The target is a HEAT repeat domain-containing protein from Bacillota, possibly a single domain of it.

Target sequence: MNQKEIYKNDLLVLPKWESYLLQSSGLPGPRANLTLLYVAAELGNEEIFRSFLDFQVEDDHHGDSPDEFIVMCGVVGLGKLLAQGKEEYWVQLKRYASDSRWRIRESVAMALQIYGEYNMERLLSEMAIWSVERLLEQRAAVAAICEPKLLKDARYGEKLFIILNQTTSSLLIEDNRKEDGFLVLKKALAYCWSVAIAAYPDQGKNAFQPWLNYENKDIRWVLKENLTKNRLQKMDSIWVERCKDKIGVK

Starting minibinder sequence: MSKFEEYEKEAKDIVEAYQKSKPSGSEEDKSKLSIEVIIKLNKIFRKASNSDEARELYLKLEELLP

Predicted starting complex, target first:
């Protein structure tokens, strides 16, 4: 019996989940138990998720507490509620994109991806809006949509690359390059382009190539990081080597 | 004219000027929004920047964005 099935069976018979989730969270530690997180989101309901989101811990261990895992389950659960048509939760989910806790911010992208399996066109429309907002919302947008399992239809490429161009341009215009929002957006863009280009090679090459002409240090770092990704080498190694030569990467 | 209406006019003028000055019909030129246009628009979104104003401005420009 695989671990996912064990978690499902256990949660289905438990009257309350909190102790089980806390004990099995993987926290404190380098990795939260994402298998259990997705099982809890799959089996939960609105009442359970709202209670998890109210699970506020003032005495935490600076972002590595098992209590944080409960909130993560609640945030990912909002993606299920959105997929069920509960549109009122869009505003609440967006508030978590700027949460001070990095694991909570990561949970927003997971919630959005659950929604994207339901309605990728609507997700892209909403992420286009987030892409003109604050830097942390822009980061959530690119992290959410640059997921291989969501990039299955040729129709998604146009808006995908509009969003990537919009958020990448924020790296040029932002004055404070040391703020957390800038740093995490830059880090997300450092892999997101490679996922998008691998999914839509012709559109992606066309969107990516003009950026090679920019000498801005942060742009160059993002381009370099994407060009080192194995998924691009497998897609077109000749094109990757040309791009590396253009920006002076050896 | 309100500040928001000024931002809206400025953004529409930028898009209109871009559409009039588009370079040759190469597929690369047609398929990209000029990065310089994107940068100009993004600066306006920052000036409009609370979430409600950025969202409203985006929606008004959506049919004009390539």
């Amino acid at each position: 019996m695989n671990q996912k099935e064990i978690y499902k069976n256990d949660l289905l018979v438990l009257p309350k989940w909190e102790s089980y989730l806390l004990q099995s969270s993987g926290l404190p530690g380098p990795r939260a138990n994402l298998t259990l997180l997705y099982v809890a989101a799959e089996l939960g309901n609105e009442e359970i998720f709202r209670s998890f989101l109210d699970f506020q811990v003032e005495d935490d261990h600076h972002g590595d507490s098992p209590d944080e895992f409960i909130v993560m389950c609640g945030v990912v659960g909002l993606g299920k509620l959105l997929a069920q048509g509960k549109e009122e939760y869009w505003v609440q989910l967006k508030r978590y994109a700027s949460d001070s806790r990095w694991r909570i911010r990561e949970s927003v992208a997971m919630a959005l991806q659950i929604y994207g399996e339901y309605n990728m066109e609507r997700l892209l429309s909403e992420m286009a809006i987030w892409s003109v907002e604050r830097l942390l919302e822009q980061r959530a947008a690119v992290a959410a949509i640059c997921e291989p399992k969501l990039l299955k239809d040729a129709r998604y490429g146009e808006k995908l690359f509009i969003i990537l161009n919009q958020t990448t341009s924020s790296l040029l215009i932002e004055d404070n390059r040391k703020e957390d929002g800038f740093l995490v957006l830059k880090k997300a863009l450092a892999y997101c382009w490679s996922v998008a280009i691998a999914a839509y090679p012709d559109q992606g090459k066309n969107a990516f190539q003009p950026w090679l002409n920019y000498e801005n240090k942060d742009i160059r770092w993002v381009l370099k990081e994407n060009l080192t990704k194995n998924r691009l080498q497998k897609m077109d190694s000749i094109w990757v080597e040309r791009c590396k030569d253009k920006i002076g990467v050896k | 004219m309100s500040k928001f209406e000024e931002y809206e006019k400025e953004a529409k003028d930028i898009v209109e000027a871009y559409q009039k000055s588009k370079p040759s019909g190469s597929e690369e030129d047609k398929s990209k929004l000029s990065i310089e246009v994107i940068i100009k628009l993004n600066k306006i979104f920052r000036k409009a920047s609370n979430s409600d104003e950025a969202r409203e401005l985006y929606l008004k420009l959506e049919e004009l964005l390539p």

All structures and outcomes described here are model predictions, and none is an experimental measurement.

Carrying I35P+R46Y, the complex is predicted to be far less stable than with the starting design, which serves as the current lead until a variant improves on it. Both positions lie in binder helix 2, where I35 packs against target P210, W211 and Y214, and R46 rests on target I173 while forming a salt bridge with E174. The variant cannot be placed reliably on the target. Proline may disrupt the helix, but its effect is not separable from that of the tyrosine.

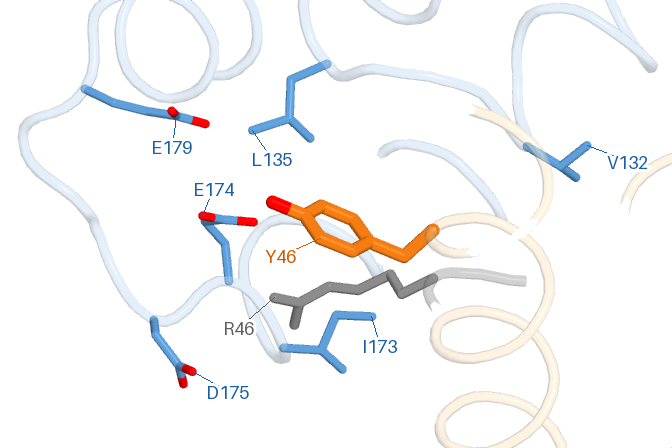
R46Y laid onto the earlier design's pose near target V132, I173 and E174, with the old side chain gray, the new one orange and target residues blue. Dashes in these pictures mark polar contacts in a single prediction; the text follows the consensus of the predictions, so the two can differ.

E28S+K43E+F45L likely disfavors complex formation, and strongly. S28 gives up a marginal contact with target Q209 and P210, while E43 and L45 still pack on target I173 and V132, respectively. The contacts do not explain so large a loss, although leucine offers a smaller nonpolar surface than phenylalanine and glutamate adds negative charge near an acidic part of the target.

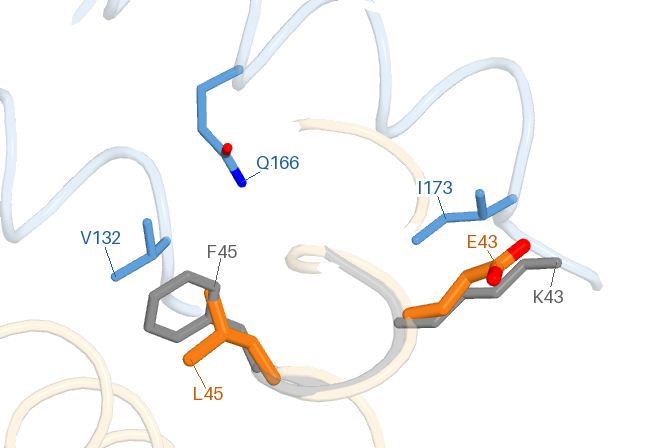
F45L and K43E with target V132, Q166 and I173.

The predicted affinity of the K32N+R46E variant comes out far behind that of the current lead. K32 only grazes target P210, whereas R46 pairs with target E174. No reliable pose is obtained. Repulsion between the new glutamate and target E174 is a plausible cause, though N32 may contribute.

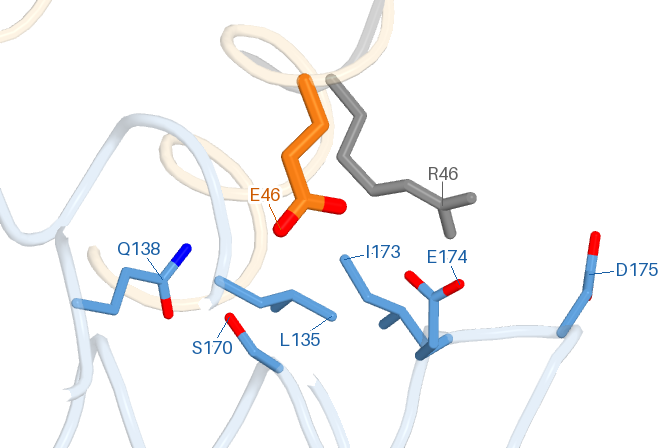
R46E laid onto the earlier design's pose near target S170, I173, E174 and D175.

Variant E36R+K43V+P66H gives approximate parity in predicted affinity and is not retained. R36 remains at the fringe of target Y214, and the terminal H66 loses a faint contact with target E158 and I162. V43 packs on target I173 as lysine does, suggesting that this contact needs nonpolar carbon more than a positive charge.

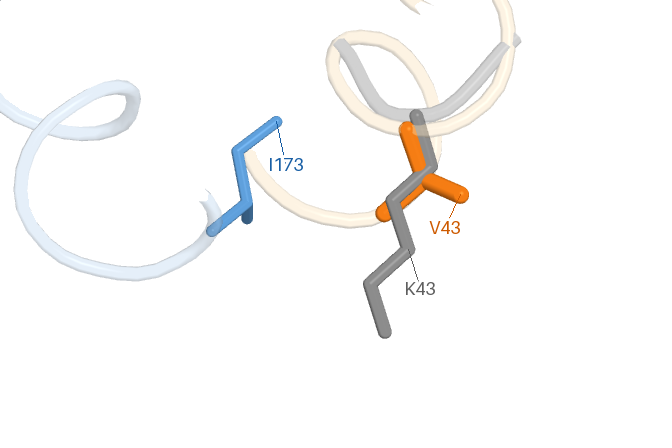
K43V beside target I173.

Relative to the current lead, F45K+R46S is predicted to bind worse. K45 still reaches target V132 but brings a charge to a nonpolar contact, and S46 holds neither target I173 nor E174. Binder E28 gains a hydrogen bond to target Q209, but the binder's N42 hydrogen bond to Q166, R55 salt bridge to E126 and Y58 packing on I129 all disappear. The disturbance thus extends into helix 3.

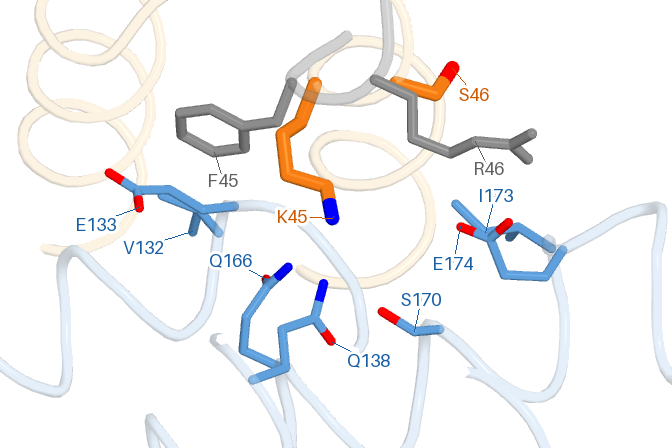
R46S and F45K with target V132, E133, I173 and E174.

As a result of I39V+Y58N, modelled affinity decreases. In helix 2, I39 packs on target L172 and Y214, whereas the shorter V39 meets I173 instead. In helix 3, Y58 covers target A128, I129 and V132, and N58 no longer reaches A128. Binder N42 gains packing on target Q166 as R46 leaves target I173. Both substitutions remove nonpolar bulk, and either could account for the decrease.

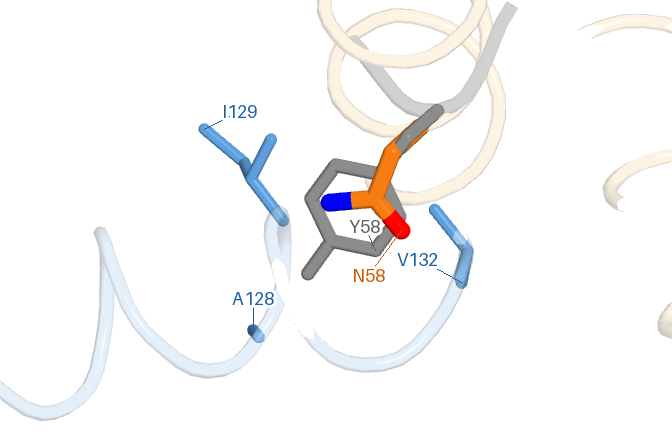
Y58N with target A128, I129 and V132.

Carrying E28S+I35V, the modelled complex appears about as stable as that of the current lead, which stays unchanged. S28 again sheds only a marginal contact. V35 preserves the packing on target P210, W211 and Y214, and binder N42 gains packing on target Q166. In this background, a slightly smaller branched side chain seems sufficient for the proline and aromatic rings.

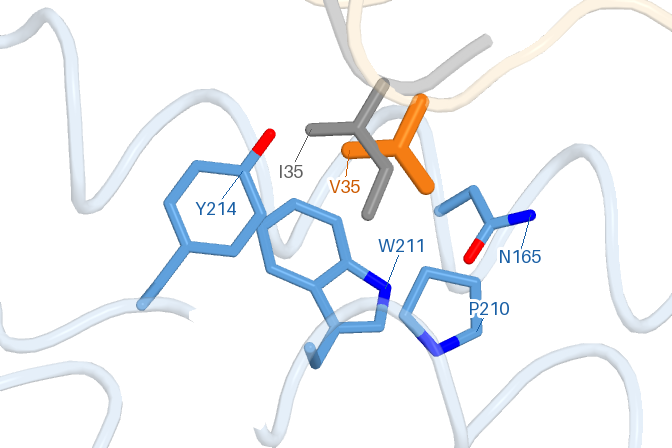
I35V with target N165, P210, W211 and Y214.

S51Y+R55Y+L59M likely leaves complex formation essentially unaffected and is not carried forward. Y51 makes no persistent contact where serine skims the target around E133 and R134, and M59 only brushes target I129, on which leucine packs. Y55 keeps the packing on I129 but loses both the salt bridge to target E126 and an unfavorable proximity to target K94. These changes may offset one another, helped by a new salt bridge from binder D52 to target R134.

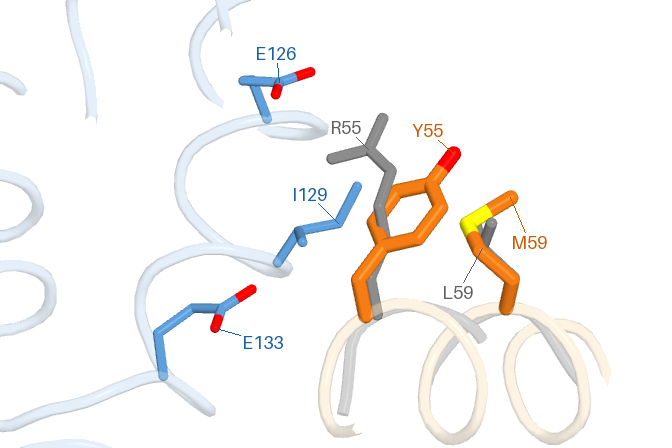
R55Y and L59M with target E126, I129 and E133.

The computed affinity of the S31F+I38R+K43R variant falls far behind that of the current lead. S31 lies lightly against target N206, whereas F31 packs on target P210, W211 and Y214, the surface used by binder I35. R38 keeps the contacts of isoleucine with target N165 and Q166 and adds a hydrogen bond to Q166, while R43 leaves target I173. The pose shifts, with binder I35 losing target P210 and N42 losing its hydrogen bonds to target S169 and S170. The added bulk may displace helix 2, at a cost that new contacts elsewhere do not repay.

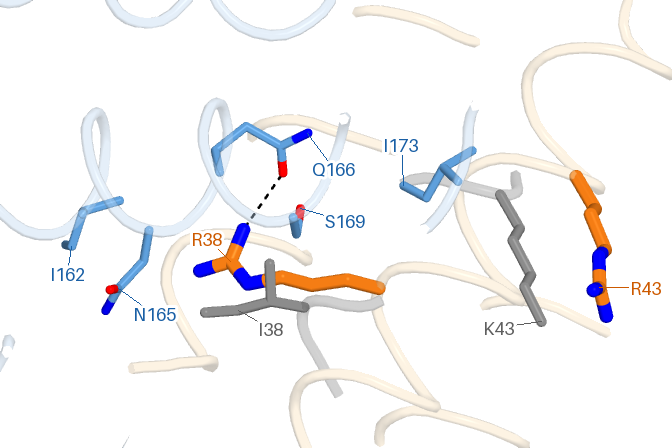
I38R and K43R with target N165, Q166, S169 and I173.

Variant E27D+E63P gives a gain in predicted affinity and becomes the current lead. Neither position 27, in helix 2, nor position 63, in helix 3, contacts the target persistently before or after substitution. Binder S49 and A54, however, now pack on target E133. The effect is presumably indirect, perhaps through the seating of the helices, and cannot be assigned to either substitution.

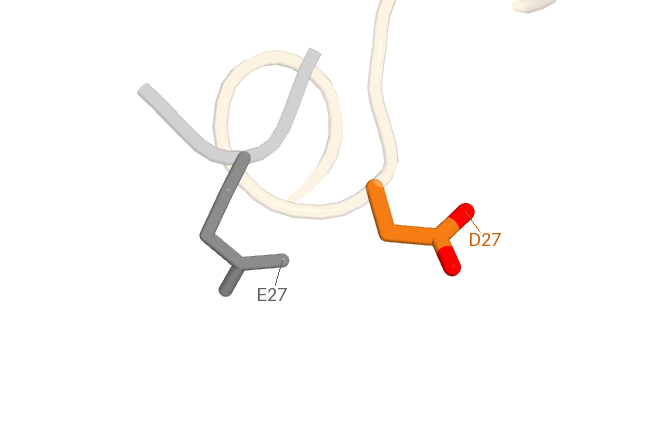
E27D with the old binder laid onto the new pose and no target residue close enough to be drawn.

Relative to the current lead, I35V+L59V+E62L is expected to bind much worse. V35 now retains target P210 and W211 but loses Y214. V59 packs on target I129, which leucine only grazes in this lead, and position 62 stays off the target. Binder S49 and A54 release target E133, which S51 and R55 engage instead. Since I35V is tolerated alongside E28S, the loss probably depends on the accompanying substitutions or the altered background.

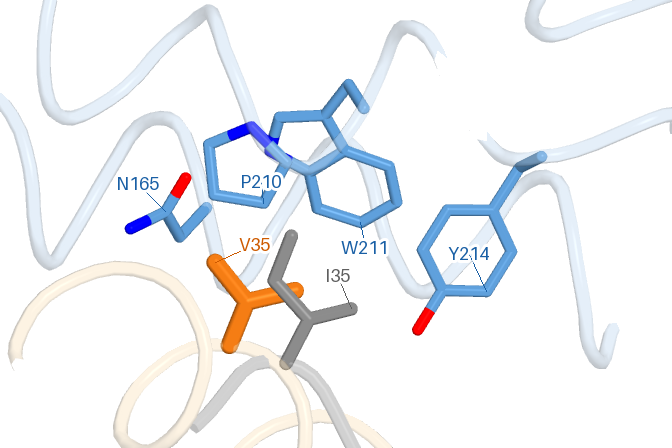
I35V with target N165, P210, W211 and Y214.

As a result of N42H+F45L, predicted affinity drops. N42, in helix 2, hydrogen-bonds to the side chain and backbone of target Q166 and to S169 and S170, and packs on I173. H42 keeps the bonds to Q166 and S169 but not S170, while L45 stays on target V132. The pose shifts, separating binder I39 from target Y214, R46 from target I173 and S49 from target E133. The imidazole ring may fit this polar site less well than the compact amide, although L45 confounds the comparison.

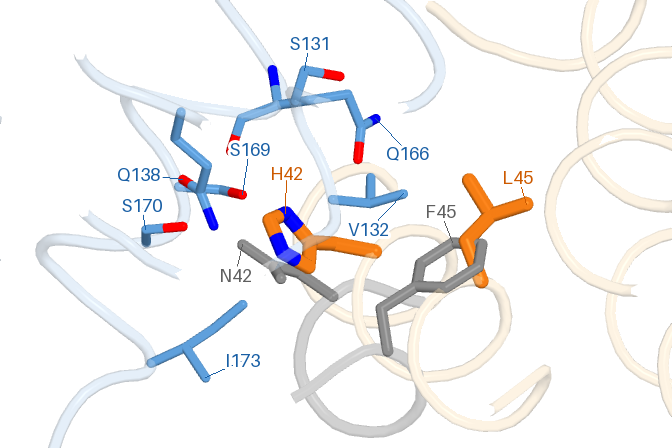
N42H and F45L with target V132, Q166, S169, S170 and I173.

Carrying I38M+F45L, the complex is computed to be much less stable than that of the current lead. M38 packs on target Q166 as well as N165, and L45 retains target V132. Binder S49 loses target E133, but S31 gains a hydrogen bond to the backbone of target N206 and E62 a salt bridge to target K159. These contacts do not account for the result. The recurrence of F45L in weaker variants suggests a preference for the aromatic ring, without isolating it.

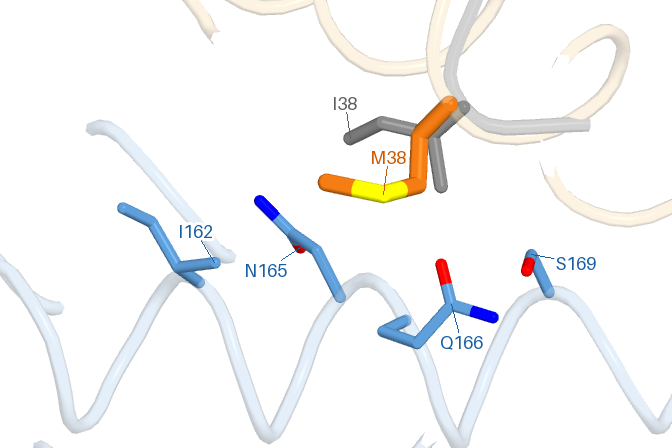
I38M with target I162, N165, Q166 and S169.

K43F+R46L+A54F likely disfavors complex formation to a large degree. In the current lead, K43 and R46 both pack on target I173, with R46 also bonding to target E174 and the backbone of E133, while A54 in helix 3 sits against target V132 and E133. The variant yields no dependable pose. A phenyl ring may not fit the space occupied by alanine, but the simultaneous changes around target I173 could also be responsible.

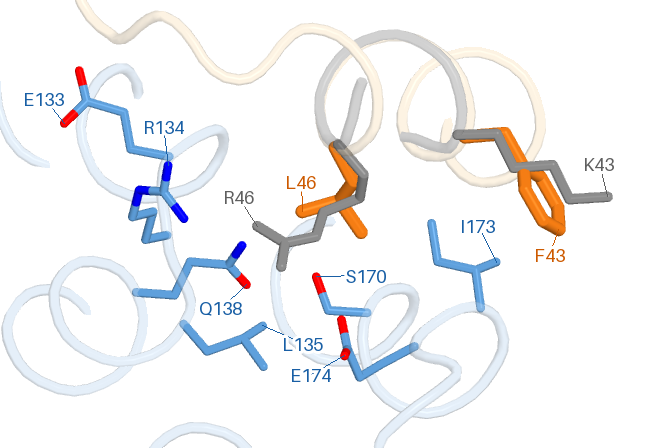
R46L and K43F with target E133, S170, I173 and E174.

The predicted affinity of the R46F+L59E variant comes out about even, and the current lead is kept. F46 replaces the salt bridge and backbone hydrogen bond of arginine with packing on target S170, I173 and E174. E59, like leucine, makes only slight contact with target I129. The salt bridge therefore seems dispensable when a broad side chain covers this surface.

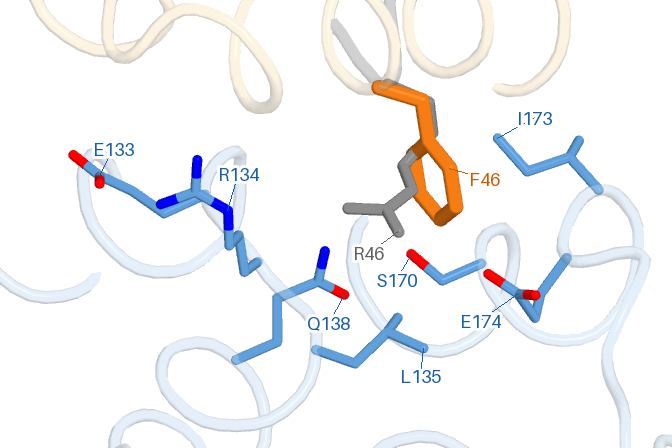
R46F with target E133, S170, I173 and E174.

Variant K32A+E36K+R55K shows a predicted affinity gain and replaces the current lead. A32 packs on target P210, where lysine makes no lasting contact, and K36 stays at the edge of target Y214. K55 keeps the packing on target I129, without the salt bridge to E126 or the close approach to the like-charged K94. Binder S31 gains a hydrogen bond to the backbone of target N206, and I35 extends its packing to target N165. A small residue at 32 may let helix 2 settle closer, but no substitution is tested alone.

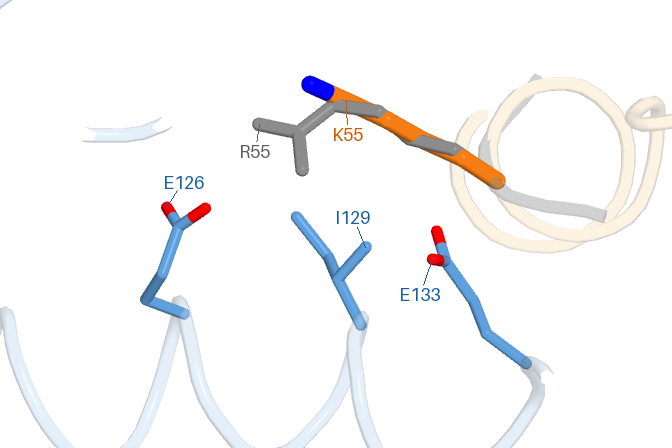
R55K with target E126, I129 and E133.

Relative to the current lead, N42H+R46K+P66G probably binds worse in the model. H42 bonds to target Q166 and S169 but loses the hydrogen bonds to S170 and the Q166 backbone. K46 keeps target I173 and forms a salt bridge with E174 that arginine lacks in this lead, while G66 grazes target E158 and I162. Binder E28 gains target Q209 and P210, but F45 and A54 leave target V132 and D52 parts from target R134. As before, histidine at 42 accompanies incomplete hydrogen bonding, and the added salt bridge apparently does not compensate.

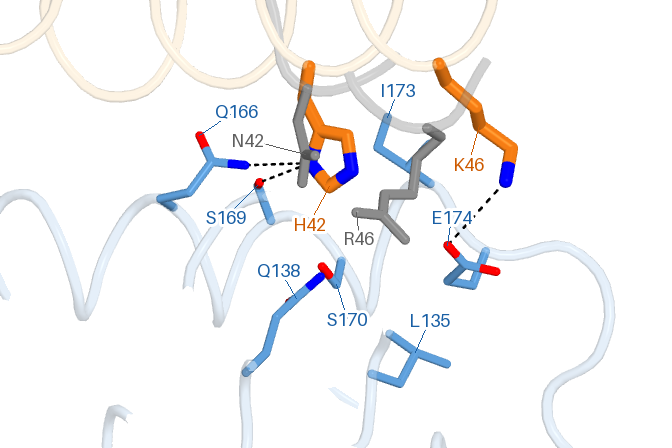
N42H and R46K with target Q166, S169, S170, I173 and E174.

As a result of I38V+N42V+F45N, computed affinity decreases sharply. V38 still packs on target N165 and Q166, and N45 on target V132. V42 touches target Q166 and I173, but all the hydrogen bonds of asparagine are gone. Binder A54 loses target V132 and E133 and D52 loses target R134, despite new contacts from Y58 and L59. A nonpolar residue facing polar groups, together with a polar one facing valine, plausibly mismatches both sites.

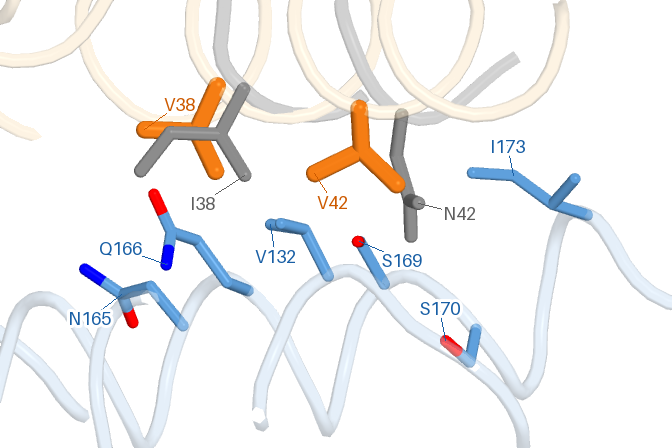
N42V and I38V with target N165, Q166, S169, S170 and I173.

The best design overall carries E27D+K32A+E36K+R55K+E63P. It is predicted to bind far better than the starting design, and its interface is modelled with confidence.

Final sequence: MSKFEEYEKEAKDIVEAYQKSKPSGSDEDKSALSIKVIIKLNKIFRKASNSDEAKELYLKLEPLLP

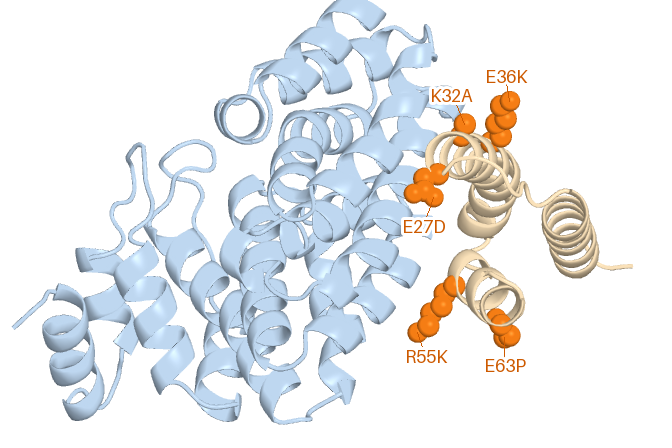
The whole final complex, with the target pale blue, the binder pale orange and side chains that differ from the start shown as orange spheres.

The predictions favor a binder whose helix 2 presents a compact amide, N42, to target Q166, S169 and S170, flanked by nonpolar side chains. On one side, branched aliphatic residues suit the target: I35 against P210, W211 and Y214, I38 against N165 and Q166, and I39 against L172 and Y214. Small residues at 31 and 32 accompany close contact with target N206 and P210. On the other side, positions 43 and 46 supply packing on target I173, with lysine or valine tolerated at 43 and arginine or phenylalanine at 46. Aromatic F45 and Y58, together with A54 and K55, cover the target patch formed by A128, I129 and V132, and D52 pairs with target R134.

Because substitutions are only tested in combination, the cautions are inferences. The predictions argue against proline at 35, replacing N42 or F45, shrinking I39 and Y58, adding bulk at 31, 38 or 54, and placing an acid at 46 opposite target E174. They favor preserving the central hydrogen bonds and nonpolar packing while varying the margins, where salt bridges to target E126 and E174 appear optional.